The starting design is a helical minibinder of 92 residues, set against a cysteine-rich CPCC domain-containing protein.

Target sequence: MEPDGNPASRELGFCPCCGYQSLPEDQPGSYEVCPVCDWMDDPVQFHNPAYVGDTNHVSLAEARENFGEHGACTPEAASDTRDPREDERRDPNWPYEG

Starting binder: SRRRAREVEDRAYRILKLFVKARQDPGRKAEYMREIRELAREVEPLLSPDERRLFREMIRFLISNFDSLNKAVVEEFLARQRELLAMIRAAD

Two binder helices face the target. On helix 1, Y13 lies along a target loop at T55, N56 and H57, while L16 touches target M40 and V20 touches target V33. Binder K17 and K21 form salt bridges with target D38, and Q24 hydrogen-bonds to the backbone of V33. On helix 4, K71, V74, E75 and L78 gather around target Y31.

All structures and binding effects here come from computation, not measurement. Each step makes one mutation in the template, the best design so far.

## Step 1: K21N

Changing K to N at position 21, on helix 1, is predicted to destabilize the complex greatly. The lysine rests against target V33 and pairs with D38. Shorter, neutral asparagine cannot form that salt bridge, a likely cause, though the mutant's placement is too uncertain to read its contacts.

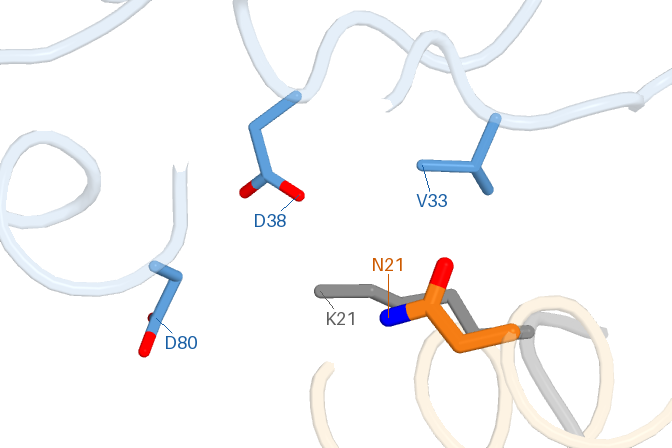
Binder K21N near target V33, D38 and D80, with the old side chain gray, the new one orange and target residues blue. Dashes in these pictures mark polar contacts in a single prediction; the text follows the consensus of the predictions, so the two can differ.

## Step 2: E38A

With E to A at position 38 of the binder, the design comes out ahead in the prediction and becomes the template. Neither side chain at this helix 2 site keeps contact with the target, so the contacts do not explain the gain.

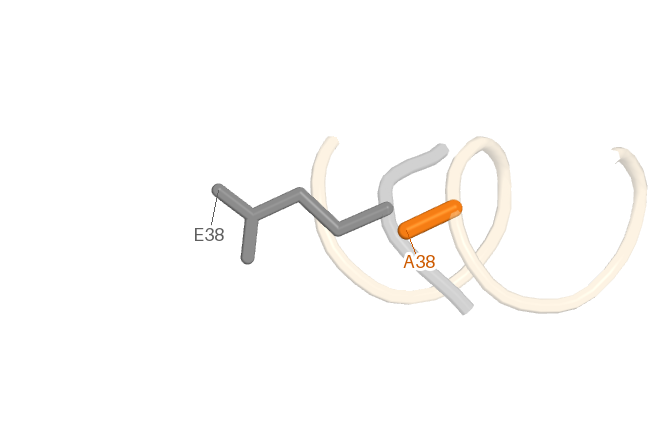
Binder E38A, with no target residue near enough to draw.

## Step 3: Y13F

For Y to F at position 13, the predicted effect is positive, and the mutation is carried forward. In the template's model, tyrosine leans on target D54 and T55, whereas phenylalanine meets M40, T55 and N56. Losing the hydroxyl may let the ring settle toward the nonpolar methionine.

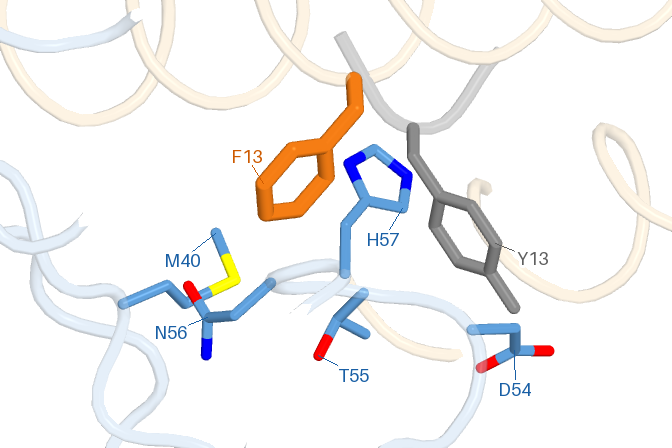
Binder Y13F beside target M40 and D54 through H57.

## Step 4: R41A

Mutating R to A at position 41 leaves predicted binding about the same, and the template keeps arginine. This helix 2 position has no lasting target contact in either form. Binder L78 loses touch with target T55, at no evident cost.

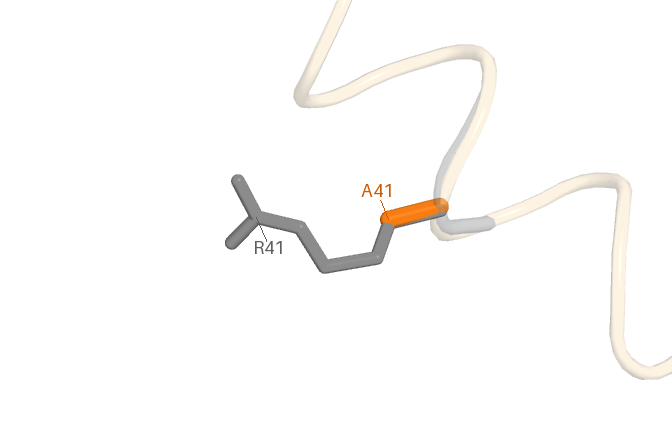
Binder R41A, with the old binder overlaid on the new pose and no target residue close enough to show.

## Step 5: K17H

The mutation K to H at position 17, on helix 1, is expected to hurt. Histidine preserves the packing against target V33 and M40 but loses both the salt bridge to D38 and the hydrogen bond to its backbone. Binder R14 picks up a salt bridge to D38, and binder D10 meets target H57, but these apparently cannot replace a long, charged side chain here.

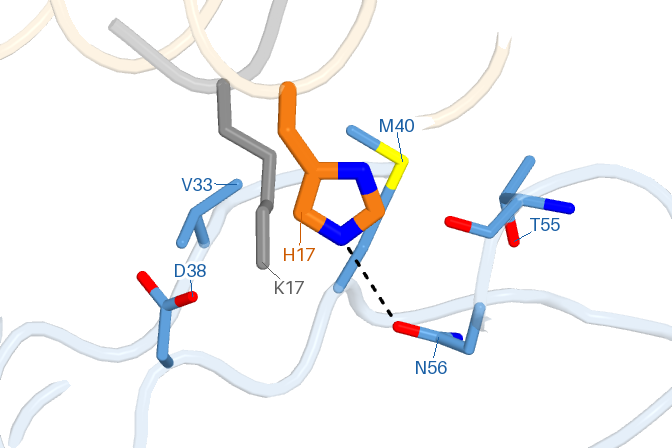
Binder K17H among target V33, D38, M40, T55 and N56.

## Step 6: L16A

The design with L to A at position 16 is expected to be a weaker binder. Leucine reaches from helix 1 to target M40, while alanine holds no steady contact. Its methyl group is probably too small to cover that nonpolar surface.

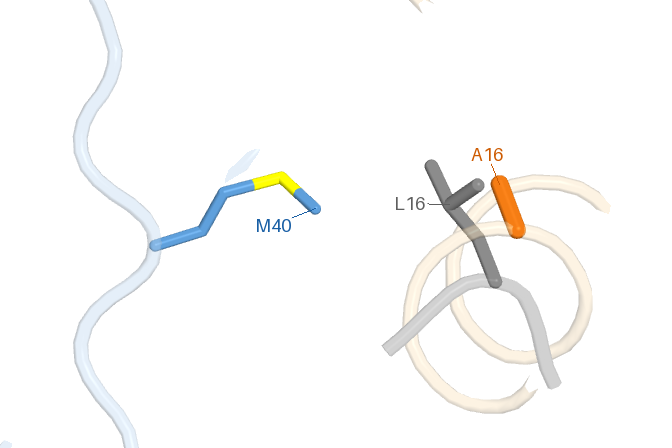
Binder L16A opposite target M40.

## Step 7: E75I

E to I at position 75, on helix 4, is neutral in the prediction and is not kept. Isoleucine still lies against target Y31 but lacks glutamate's hydrogen bond to it. Elsewhere, binder V74 reaches target M40, binder R14 pairs with target D80, and binder R28 nears the like charge of target R82. These gains and losses may cancel.

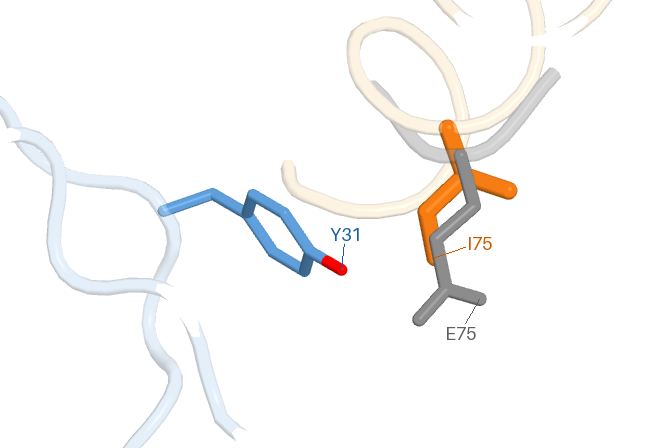
Binder E75I next to target Y31.

## Step 8: F13T

After F to T at position 13, the design comes out behind in the prediction. Threonine touches target T55 and H57 but gives up the ring's contacts with M40 and N56, and binder L78 slips off T55. A short, branched side chain seems to fill this site less well.

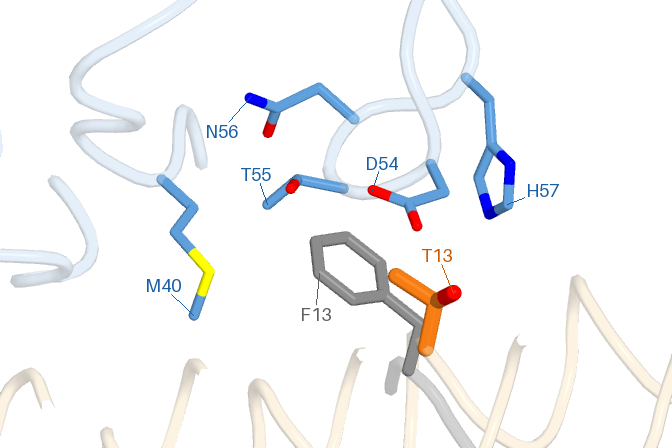
Binder F13T with target M40 and D54 through H57.

## Step 9: F13E

The predicted effect of F to E at position 13 is negative. Glutamate trades the ring's packing for a hydrogen bond to target H57 and contact with D54, while binder K17 gains a hydrogen bond to target N56. The lost packing and the nearness of two negative charges plausibly outweigh the new bonds.

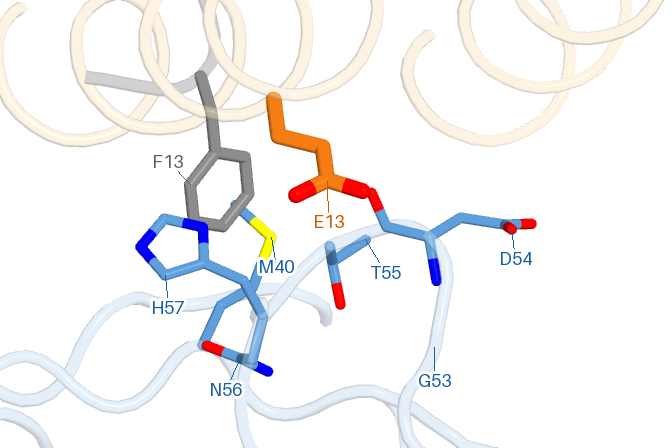
Binder F13E alongside target M40 and G53 through H57.

## Step 10: K21G

Going from K to G at position 21 is expected to hurt badly. In this template, lysine touches target V33, pairs with D38 and hydrogen-bonds to the backbone of D80. Glycine does none of this and may also loosen the helix. Since asparagine fares poorly too, the missing lysine contacts are the simplest explanation.

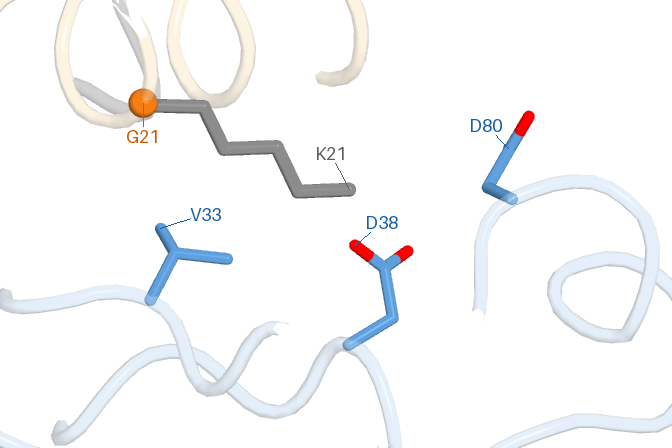
Binder K21G facing target V33, D38 and D80.

## Step 11: R82Q

R to Q at position 82 of the binder makes little predicted difference, so arginine stays. Glutamine gives up a salt bridge from helix 4 to target D54 and finds no steady partner. That bridge appears to matter less than those to target D38.

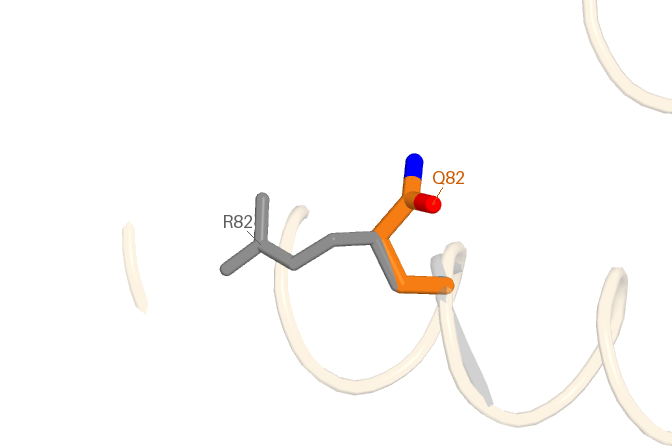
Binder R82Q, with the old binder superimposed on the new pose and no target residue within drawing range.

## Step 12: Q24Y

Changing Q to Y at position 24, on binder helix 1, is predicted to destabilize the complex. Tyrosine keeps the contact with target E32, adds a hydrogen bond to it and touches target P24, but the bond to the V33 backbone disappears. Glutamine's amide probably suits this strand better than a bulky ring does.

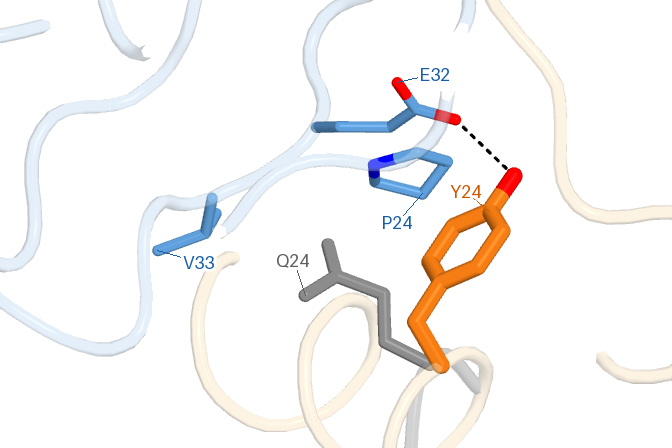
Binder Q24Y near target P24, E32 and V33.

## Step 13: E75F

With E to F at position 75, the design comes out behind in the prediction. Like isoleucine, phenylalanine contacts target Y31 without the hydrogen bond, and again binder R14 pairs with target D80 while binder R28 approaches target R82. The lost bond alone therefore cannot explain the result. The ring may fit less well, and this time binder V74 gains no contact with target M40.

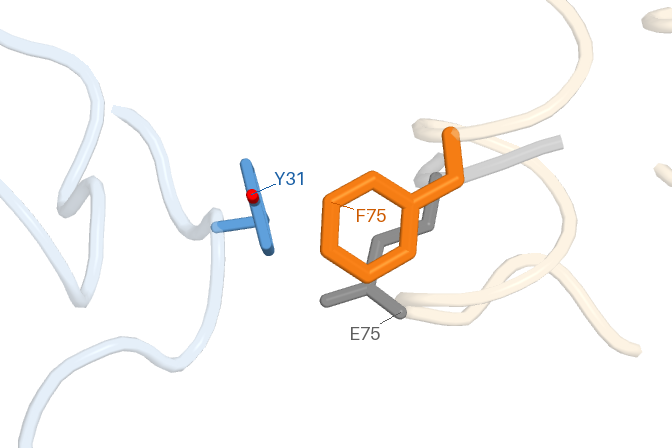
Binder E75F beside target Y31.

## Step 14: D10T

Predicted binding is essentially unchanged by D to T at position 10, and the template keeps aspartate. Either residue on helix 1 only grazes target H57. A salt bridge appears between binder R14 and target D80 without evident benefit.

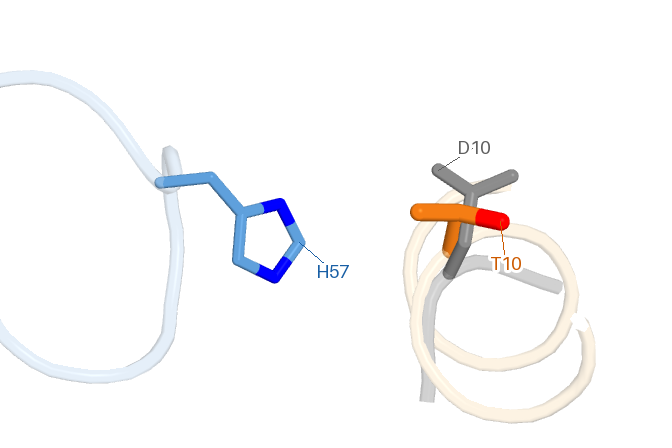
Binder D10T with target H57.

## Step 15: L78N

L to N at position 78 has a strongly negative predicted effect. Leucine on helix 4 sits against both target Y31 and T55, which asparagine merely brushes. The polar amide presumably cannot replace that hydrophobic packing, and a new contact between binder D10 and target H57 does not compensate.

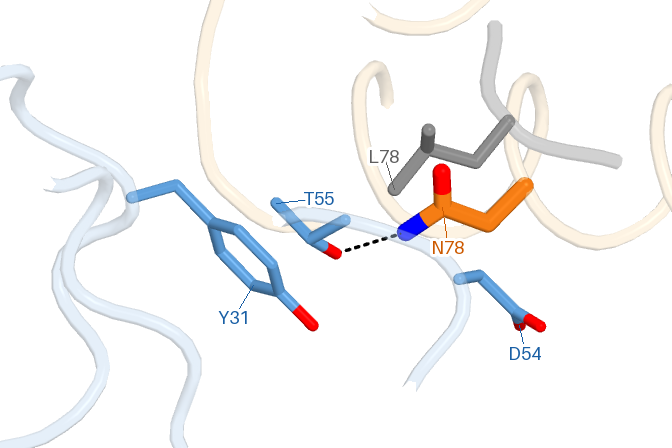
Binder L78N among target Y31, D54 and T55.

## Step 16: F13K

F to K at position 13 is predicted to stabilize the complex greatly, and this design becomes the template. Lysine gives up target M40, runs along D54, T55, N56 and H57, and hydrogen-bonds to the backbones of G53 and N56. Its flexible chain and positive tip likely suit a loop offering carbonyl oxygens and a nearby acid.

Other binder residues engage the same loop: D10 gains a backbone hydrogen bond with target H57, L78 reaches target D54, and Q81 bonds to the D54 backbone.

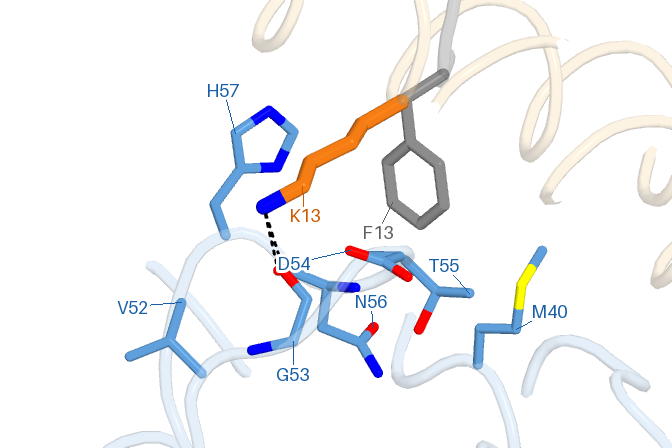
Binder F13K beside target M40 and V52 through H57.

## Step 17: K71F

The design with K to F at position 71 comes out level in the prediction, so lysine remains. Both side chains reach from helix 4 to target Y31, and an aromatic ring apparently offers no more there than lysine's hydrocarbon stem.

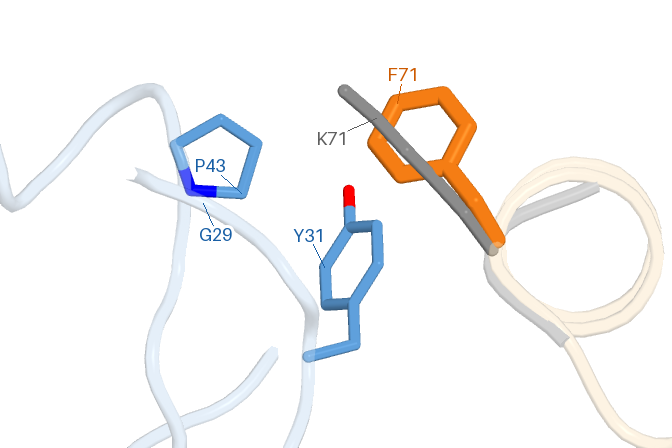
Binder K71F near target G29, Y31 and P43.

## The resulting design

The best design comes from step 16 and carries E to A at position 38 and Y to K at position 13, the latter by way of F. It is expected to be a much stronger binder than the start, and its interface is modelled with confidence.

Final binder: SRRRAREVEDRAKRILKLFVKARQDPGRKAEYMREIRALAREVEPLLSPDERRLFREMIRFLISNFDSLNKAVVEEFLARQRELLAMIRAAD

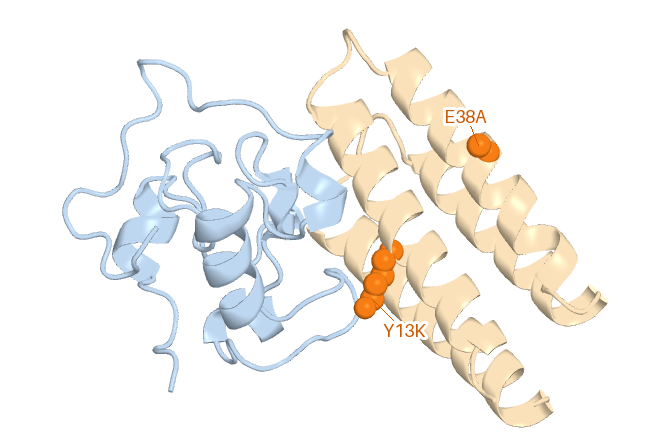
The whole final complex, with the target pale blue, the binder pale orange and side chains that differ from the start as orange spheres.

Against this acidic target, the predictions favor well-placed lysines on binder helix 1: K13 for the target loop from G53 to H57, and K17 and K21 for target D38. They also favor leucine at 16 against target M40, leucine at 78 against target Y31 and T55, and glutamine at 24 to bond with the target's V33 backbone. Alanine is preferred to glutamate at binder position 38, away from the interface. Positions 10, 41, 71 and 82 tolerate the one substitution tried at each, and 75 accepts isoleucine.

The predictions argue against threonine or glutamate at 13, alanine at 16, histidine at 17, and the aromatic rings tried at 24 and 75. Above all, they disfavor giving up the long, charged side chain at 21 or the hydrophobic one at 78.